The surface this antibody Fv covers on a bacterial MmcQ-like protein centres on a loop containing prolines, a glycine and an aspartate. It extends over neighbouring strands, other loops and part of a helix near the N terminus.

Target sequence: MDFLSTQKYILNKHQAKEMFPSGPDMAVYKVCHKMFATLTAEGGVPRVSLKCDPDLALQLREQYPAVRPGFQMNKKHWNTIILDGSVPSAQIQRMIDHSYQLIVDNLPTADRDRLLAAKP

Starting design: VH: EVQLVESGGGLVQPGGSLRLSCSASGFNFIIYSMHWVRQVPGKGLVWISFTTSTGTAAAYADSVRGRFIISRDNAKNTLYLEMNNLRGEDTAVYYCARLQNGEFDWGQGTLVTVSS VL: DIQLTQSPDSLAVSLGERATINCKSSQSLQDEILNGEALNWYQQRPGQPPRLLIHWASKRASGVPDRFSGSGFGTDFTLTITSLQAEDVAIYYCQQNLSITVTFGQGTKLEIK

Residues are numbered sequentially along each chain, not by an antibody scheme. Binder residues are marked heavy or light, and all others belong to the target. The structures and binding effects come from a model, so experiments might show something different. Each mutant is made from and compared with the reference, the best design so far.

The first mutant combines L to Y at heavy position 99 with I to D at light position 33, and is predicted to diminish binding greatly. In the reference, heavy L99 in CDR-H3 rests against P24 and D25, while light I33 in CDR-L1 meets P21, V28 and M35. The mutant has no reliable bound structure. A charge on that nonpolar patch could be costly, as could a bulky ring beside P24.

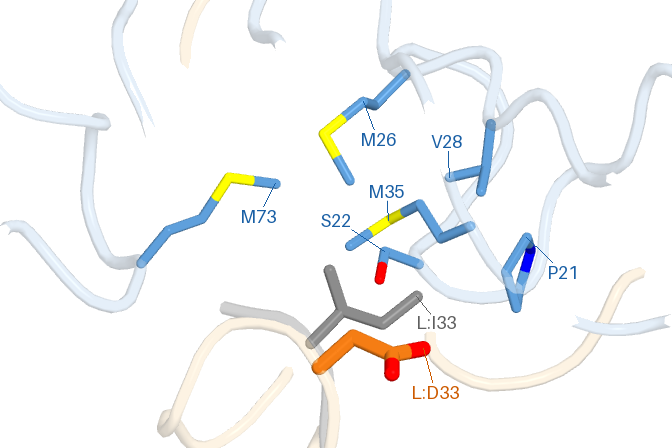
I (gray) to D (orange) at light position 33, overlaid on the reference pose, with target residues including P21, V28 and M35 in blue. Each close-up shows one of several predicted models, with close polar atoms joined by dashes; the text follows the consensus of the predictions, so the two can differ.

Pairing Q to S at heavy position 100 with L to Y at light position 98 is predicted to diminish binding sharply. Heavy Q100 lies along E42 and hydrogen-bonds to the G43 backbone, and light L98 in CDR-L3 bonds to G23 from backbone to backbone. The mutant cannot be placed with confidence. Serine may be too short or tyrosine too large, but their effects are not separable.

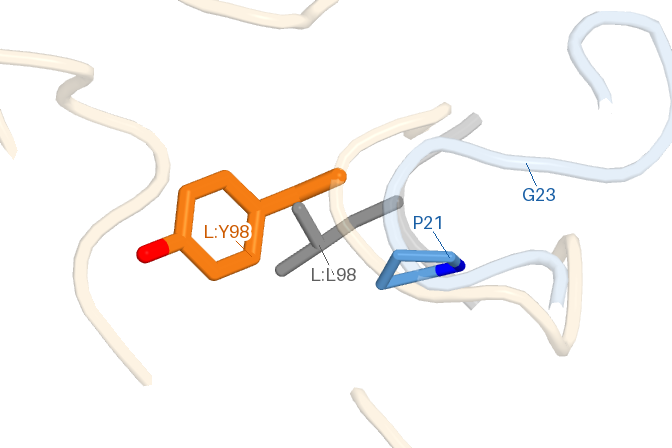
L to Y at light position 98, overlaid on the reference pose near target P21 and G23.

With G to S at heavy position 102 and N to H at light position 35, predicted binding is greatly diminished. The backbone of heavy G102 hydrogen-bonds to D25, whereas light N35 only grazes Q72. No dependable pose emerges. Replacing glycine could restrict the shape of CDR-H3, although the histidine may also contribute.

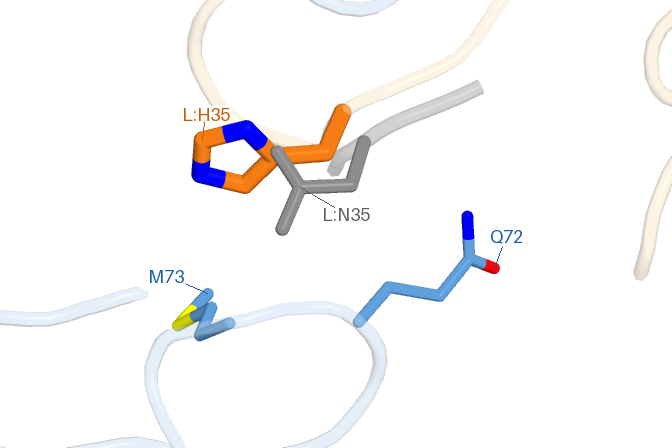
N to H at light position 35, with target Q72 and M73.

On its own, F to Y at heavy position 50 is predicted to diminish binding severely. This CDR-H2 ring sits against P24, as do heavy H35 and light V102. The mutant's contacts are uncertain, but since only a hydroxyl is added, the enclosure around the proline probably lacks room or a partner for it.

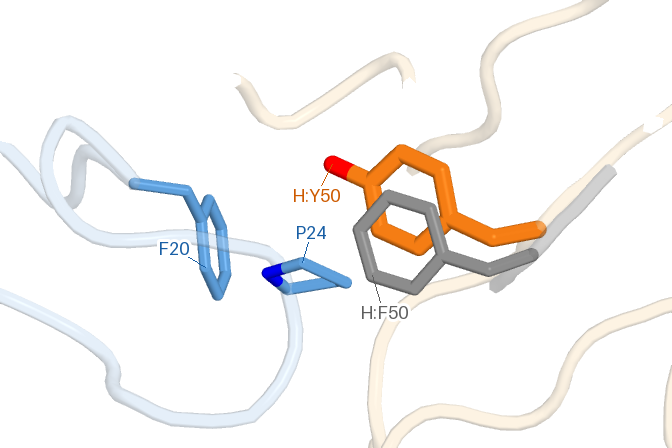
F to Y at heavy position 50, overlaid on the reference pose beside target F20 and P24.

Mutating L to T at light position 98 is predicted to diminish binding greatly. The reference's hydrogen bond to G23 uses the backbone, which threonine also has, yet the mutant finds no reliable pose. The contacts do not explain this. Leucine may support a CDR-L3 shape that a smaller, beta-branched residue does not.

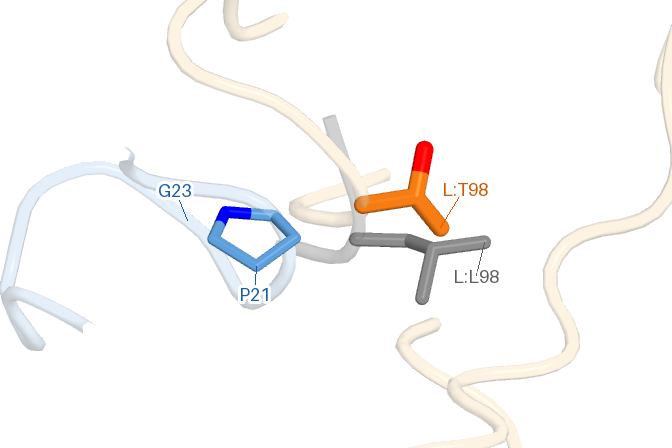
L to T at light position 98, with target P21 and G23.

Together, I to G at heavy position 30 and N to T at light position 97 are predicted to diminish binding steeply. In the reference, heavy I30 in CDR-H1 touches the helical L4, and light N97 hydrogen-bonds to D25. The mutant's placement is unresolved. Glycine removes a hydrophobic side chain and threonine removes an amide, but this pair cannot show which matters.

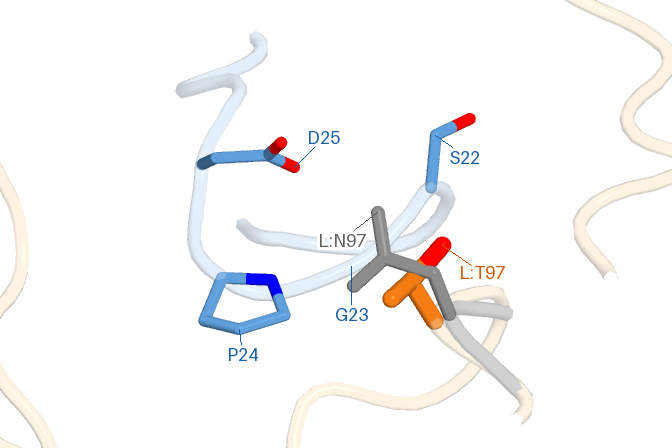
N to T at light position 97, overlaid on the reference pose along target S22 to D25.

The mutation I to F at light position 100 is predicted to diminish binding by a wide margin. This CDR-L3 isoleucine leans on F20, and no trustworthy complex is obtained with phenylalanine. Both side chains are hydrophobic, so the ring's size or shape is the likely problem.

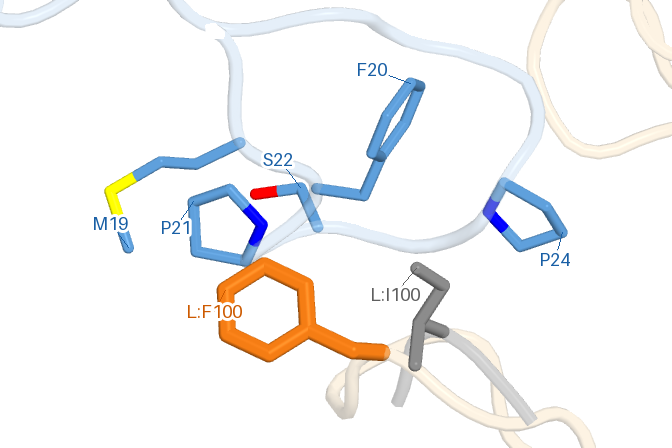
I to F at light position 100, overlaid on the reference pose near target F20, P21 and P24.

A mutant with T to S at heavy position 52 and L to M at heavy position 99 is predicted to boost binding. Heavy S52 only brushes F20, where threonine sat closely, and heavy A57 now meets that ring. Heavy M99 keeps leucine's contacts with P24 and D25. The heavy S33 hydrogen bond to the P24 backbone and the light L34 contact with M73 drop out. A smaller residue and a more flexible one may let the target loop settle better, though neither can be credited alone. Both mutations enter the reference.

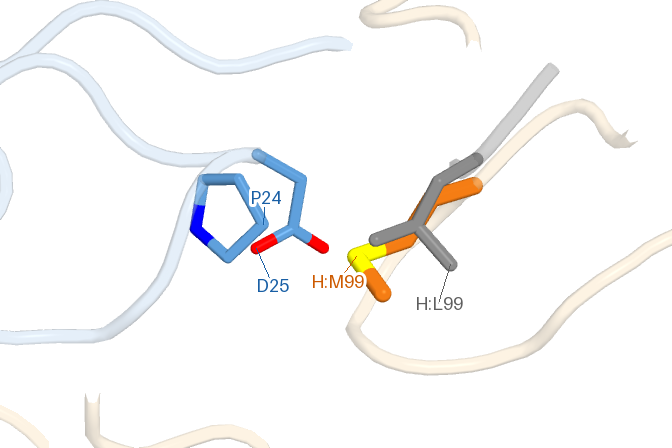
L to M at heavy position 99, with target P24 and D25.

Changing S to A at heavy position 53 is predicted to boost binding. Either residue at this CDR-H2 site lies against the helical F3, so no new contact accounts for the gain. Plausibly a methyl suits the aromatic ring better than a hydroxyl that must shed water. This mutant becomes the reference.

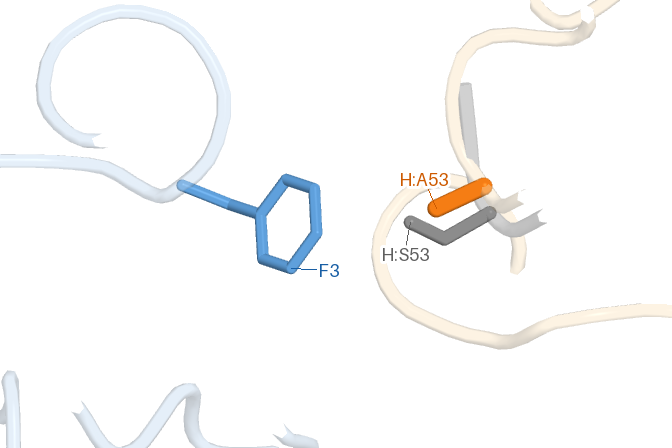
S to A at heavy position 53, beside target F3.

For I to L at light position 33, the prediction is diminished binding. Isoleucine spans P21, V28 and M35, but leucine keeps only M35. Heavy Q100 also loses its close fit to E42, light W56 its fit to Q72, and light N97 its hydrogen bond to D25. As the two residues are isomers, the patch appears sensitive to where the side chain branches.

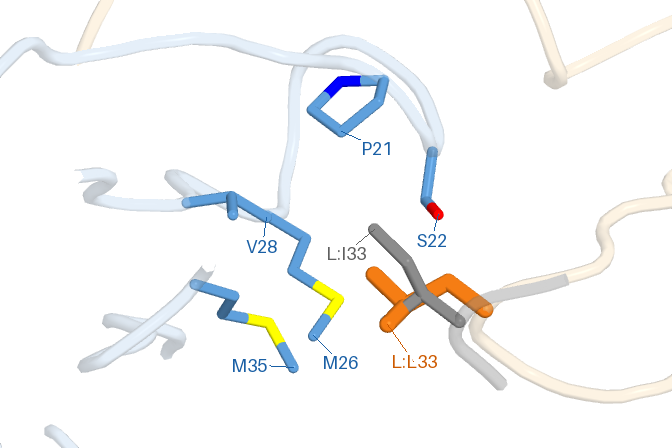
I to L at light position 33, with target residues including P21, V28 and M35.

Next, Q to E at heavy position 100 is predicted to boost binding. Glutamate preserves the contact with E42 and the hydrogen bond to the G43 backbone, and heavy N28 gains a bond to the G44 backbone. A carboxylate of the same reach may accept a backbone hydrogen bond better than the amide, though the benefit is not obvious beside the acidic E42. The mutation is carried forward.

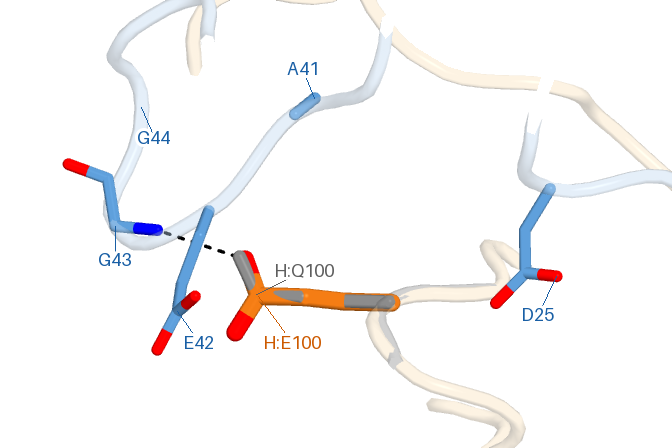
Q to E at heavy position 100, with target D25 and A41 to G44.

Combining T to S at heavy position 56 with N to T at light position 97 leaves predicted binding about unchanged. Heavy S56 hydrogen-bonds to E18, which threonine hardly reaches. Light T97 gives up the D25 bond and skims S22, G23 and P24. Heavy S52 gains close contact with F20 as heavy F50 loses it, and the heavy N28 bond to G44 disappears. These changes may cancel or may each matter little. The reference stays.

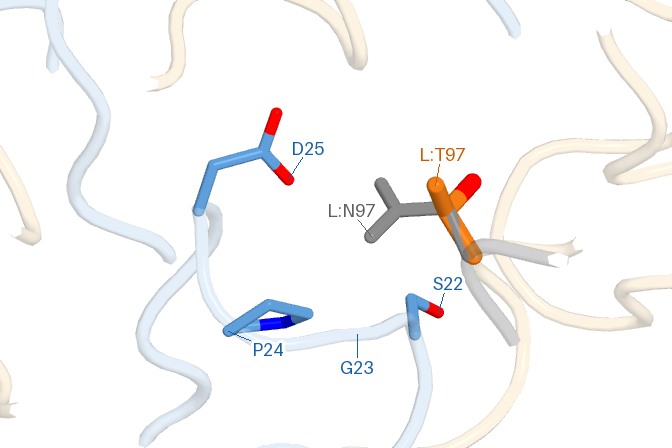
N to T at light position 97, with target S22, G23, P24 and D25.

Alone, N to T at light position 97 is predicted to have little effect on binding. The D25 bond again gives way to faint contact with S22 and G23, and heavy S52 closes on F20. That bond therefore seems dispensable here. This points toward heavy G30 as the problem in the earlier pairing, although the reference has since changed. The mutation is not kept.

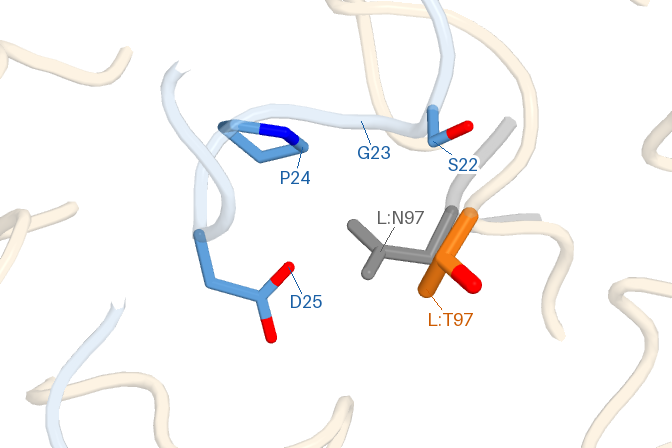
N to T at light position 97, beside target residues S22 to D25.

Introducing G to K at light position 36 is predicted to diminish binding. This CDR-L1 glycine has no consistent contact with the target, and lysine merely grazes Q72. The contacts offer little explanation, but the loop may need glycine's backbone freedom.

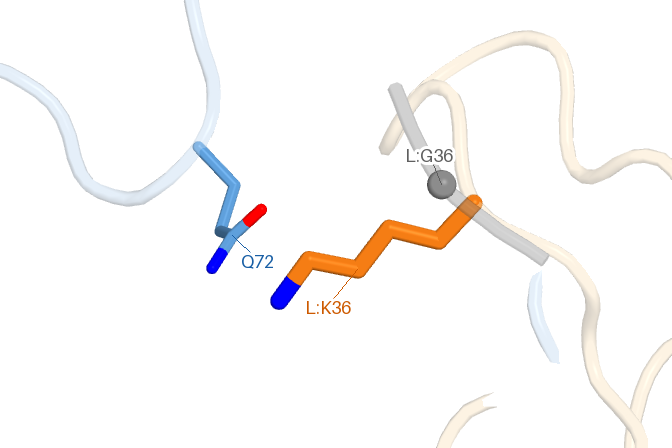
G to K at light position 36, near target Q72.

The mutant with E to D at heavy position 100 is predicted to diminish binding greatly. Aspartate retains the G43 bond but no longer lies against E42. Hydrogen bonds from heavy N28 to G44, and from the heavy N101 backbone and light N97 to D25, are lost, while heavy T54 newly touches and bonds to Q7. The charge is unchanged, so length probably matters: reaching G43 with a shorter side chain may pull CDR-H3 out of place.

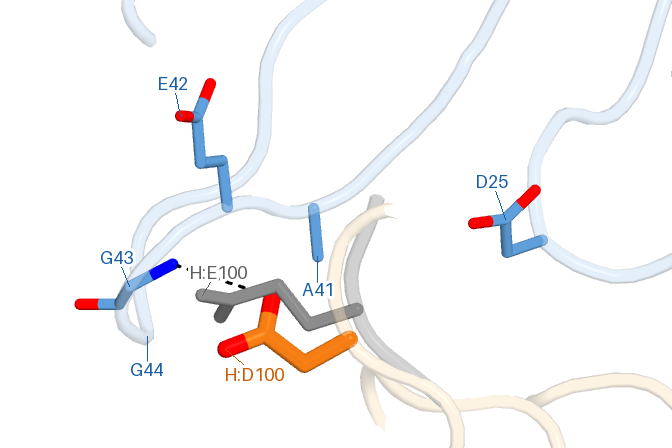
E to D at heavy position 100, with target residues including D25, E42 and G43.

By itself, T to S at heavy position 56 is predicted to leave binding much the same. Slight contact with E18 again becomes a hydrogen bond, which may do little more than replace bonds to water. The reference keeps its threonine.

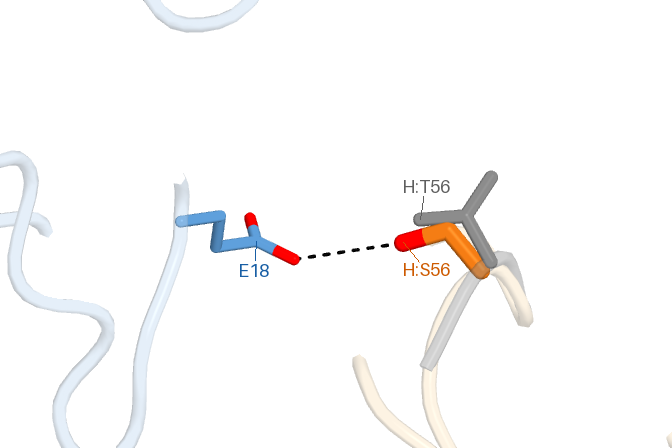
T to S at heavy position 56, beside target E18.

Mutating L to S at light position 34 along with S to W at light position 99 is predicted to diminish binding severely. Light L34 covers M26, Q72 and M73, whereas serine only brushes Q72. Light W99 rests on P21, replacing serine's faint contact with G23 and P24. Light I33 trades P21 for M73, light N97 exchanges its D25 bond for a backbone bond to G23, and light I100 gains a backbone bond to F20. Lost hydrophobic cover, rearrangement around the tryptophan, or both could be responsible, and neither mutation is kept.

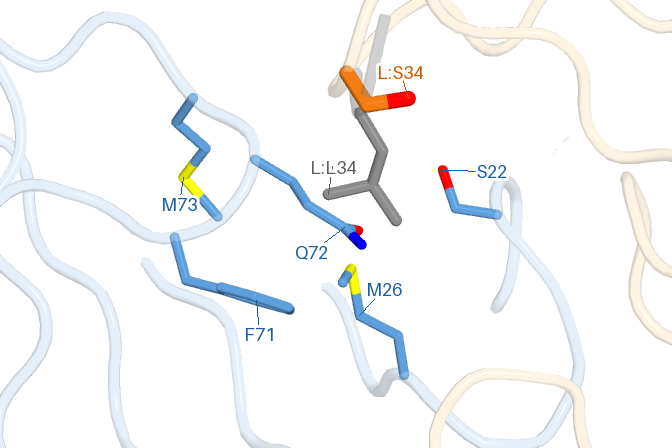
L to S at light position 34, with target residues including M26, Q72 and M73.

The best design overall carries four mutations, all in the heavy chain: T to S at position 52, S to A at position 53, L to M at position 99 and Q to E at position 100. Together they are predicted to boost binding greatly over the start, with a confidently modelled interface.

Final design: VH: EVQLVESGGGLVQPGGSLRLSCSASGFNFIIYSMHWVRQVPGKGLVWISFTSATGTAAAYADSVRGRFIISRDNAKNTLYLEMNNLRGEDTAVYYCARMENGEFDWGQGTLVTVSS VL: DIQLTQSPDSLAVSLGERATINCKSSQSLQDEILNGEALNWYQQRPGQPPRLLIHWASKRASGVPDRFSGSGFGTDFTLTITSLQAEDVAIYYCQQNLSITVTFGQGTKLEIK

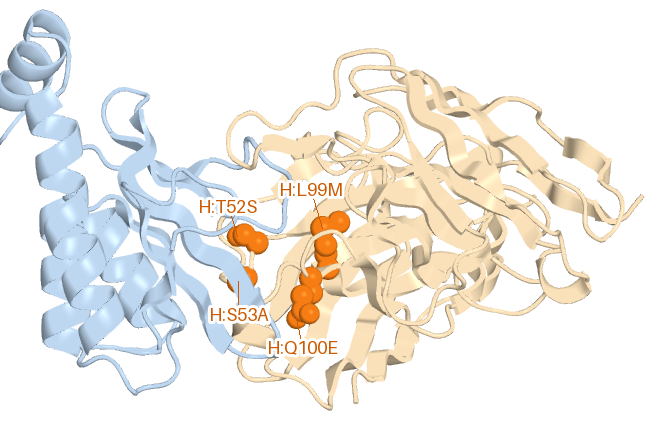
The whole final complex, with the target pale blue, the binder pale orange and side chains that differ from the start as orange spheres.

The predictions favor a binder that surrounds the target loop from F20 to M26 with closely fitted, mostly nonpolar side chains. Heavy H35, F50 and M99 and light V102 enclose P24, while heavy F50 and A57 and light I100 meet F20. Methionine at heavy 99 is favored together with serine at heavy 52. The loop's polar groups are met by the backbones of heavy N101 and G102 at D25, the light L98 backbone at G23, and light D31 at S22.

Around this centre, the predictions favor isoleucine at light 33 for the P21, V28 and M35 patch, alanine at heavy 53 against F3, and glutamate's full reach at heavy 100 toward E42 and G43. The favored design also retains heavy I31 and Y32 against A41 and G44, and light L34 over M26 and M73. The changes to avoid are a hydroxyl on heavy F50, aspartate at heavy 100, leucine at light 33, lysine at light 36, threonine at light 98 and phenylalanine at light 100. Side-chain shape and length appear to matter more for predicted binding than gaining a hydrogen bond at heavy 56 or keeping one at light 97.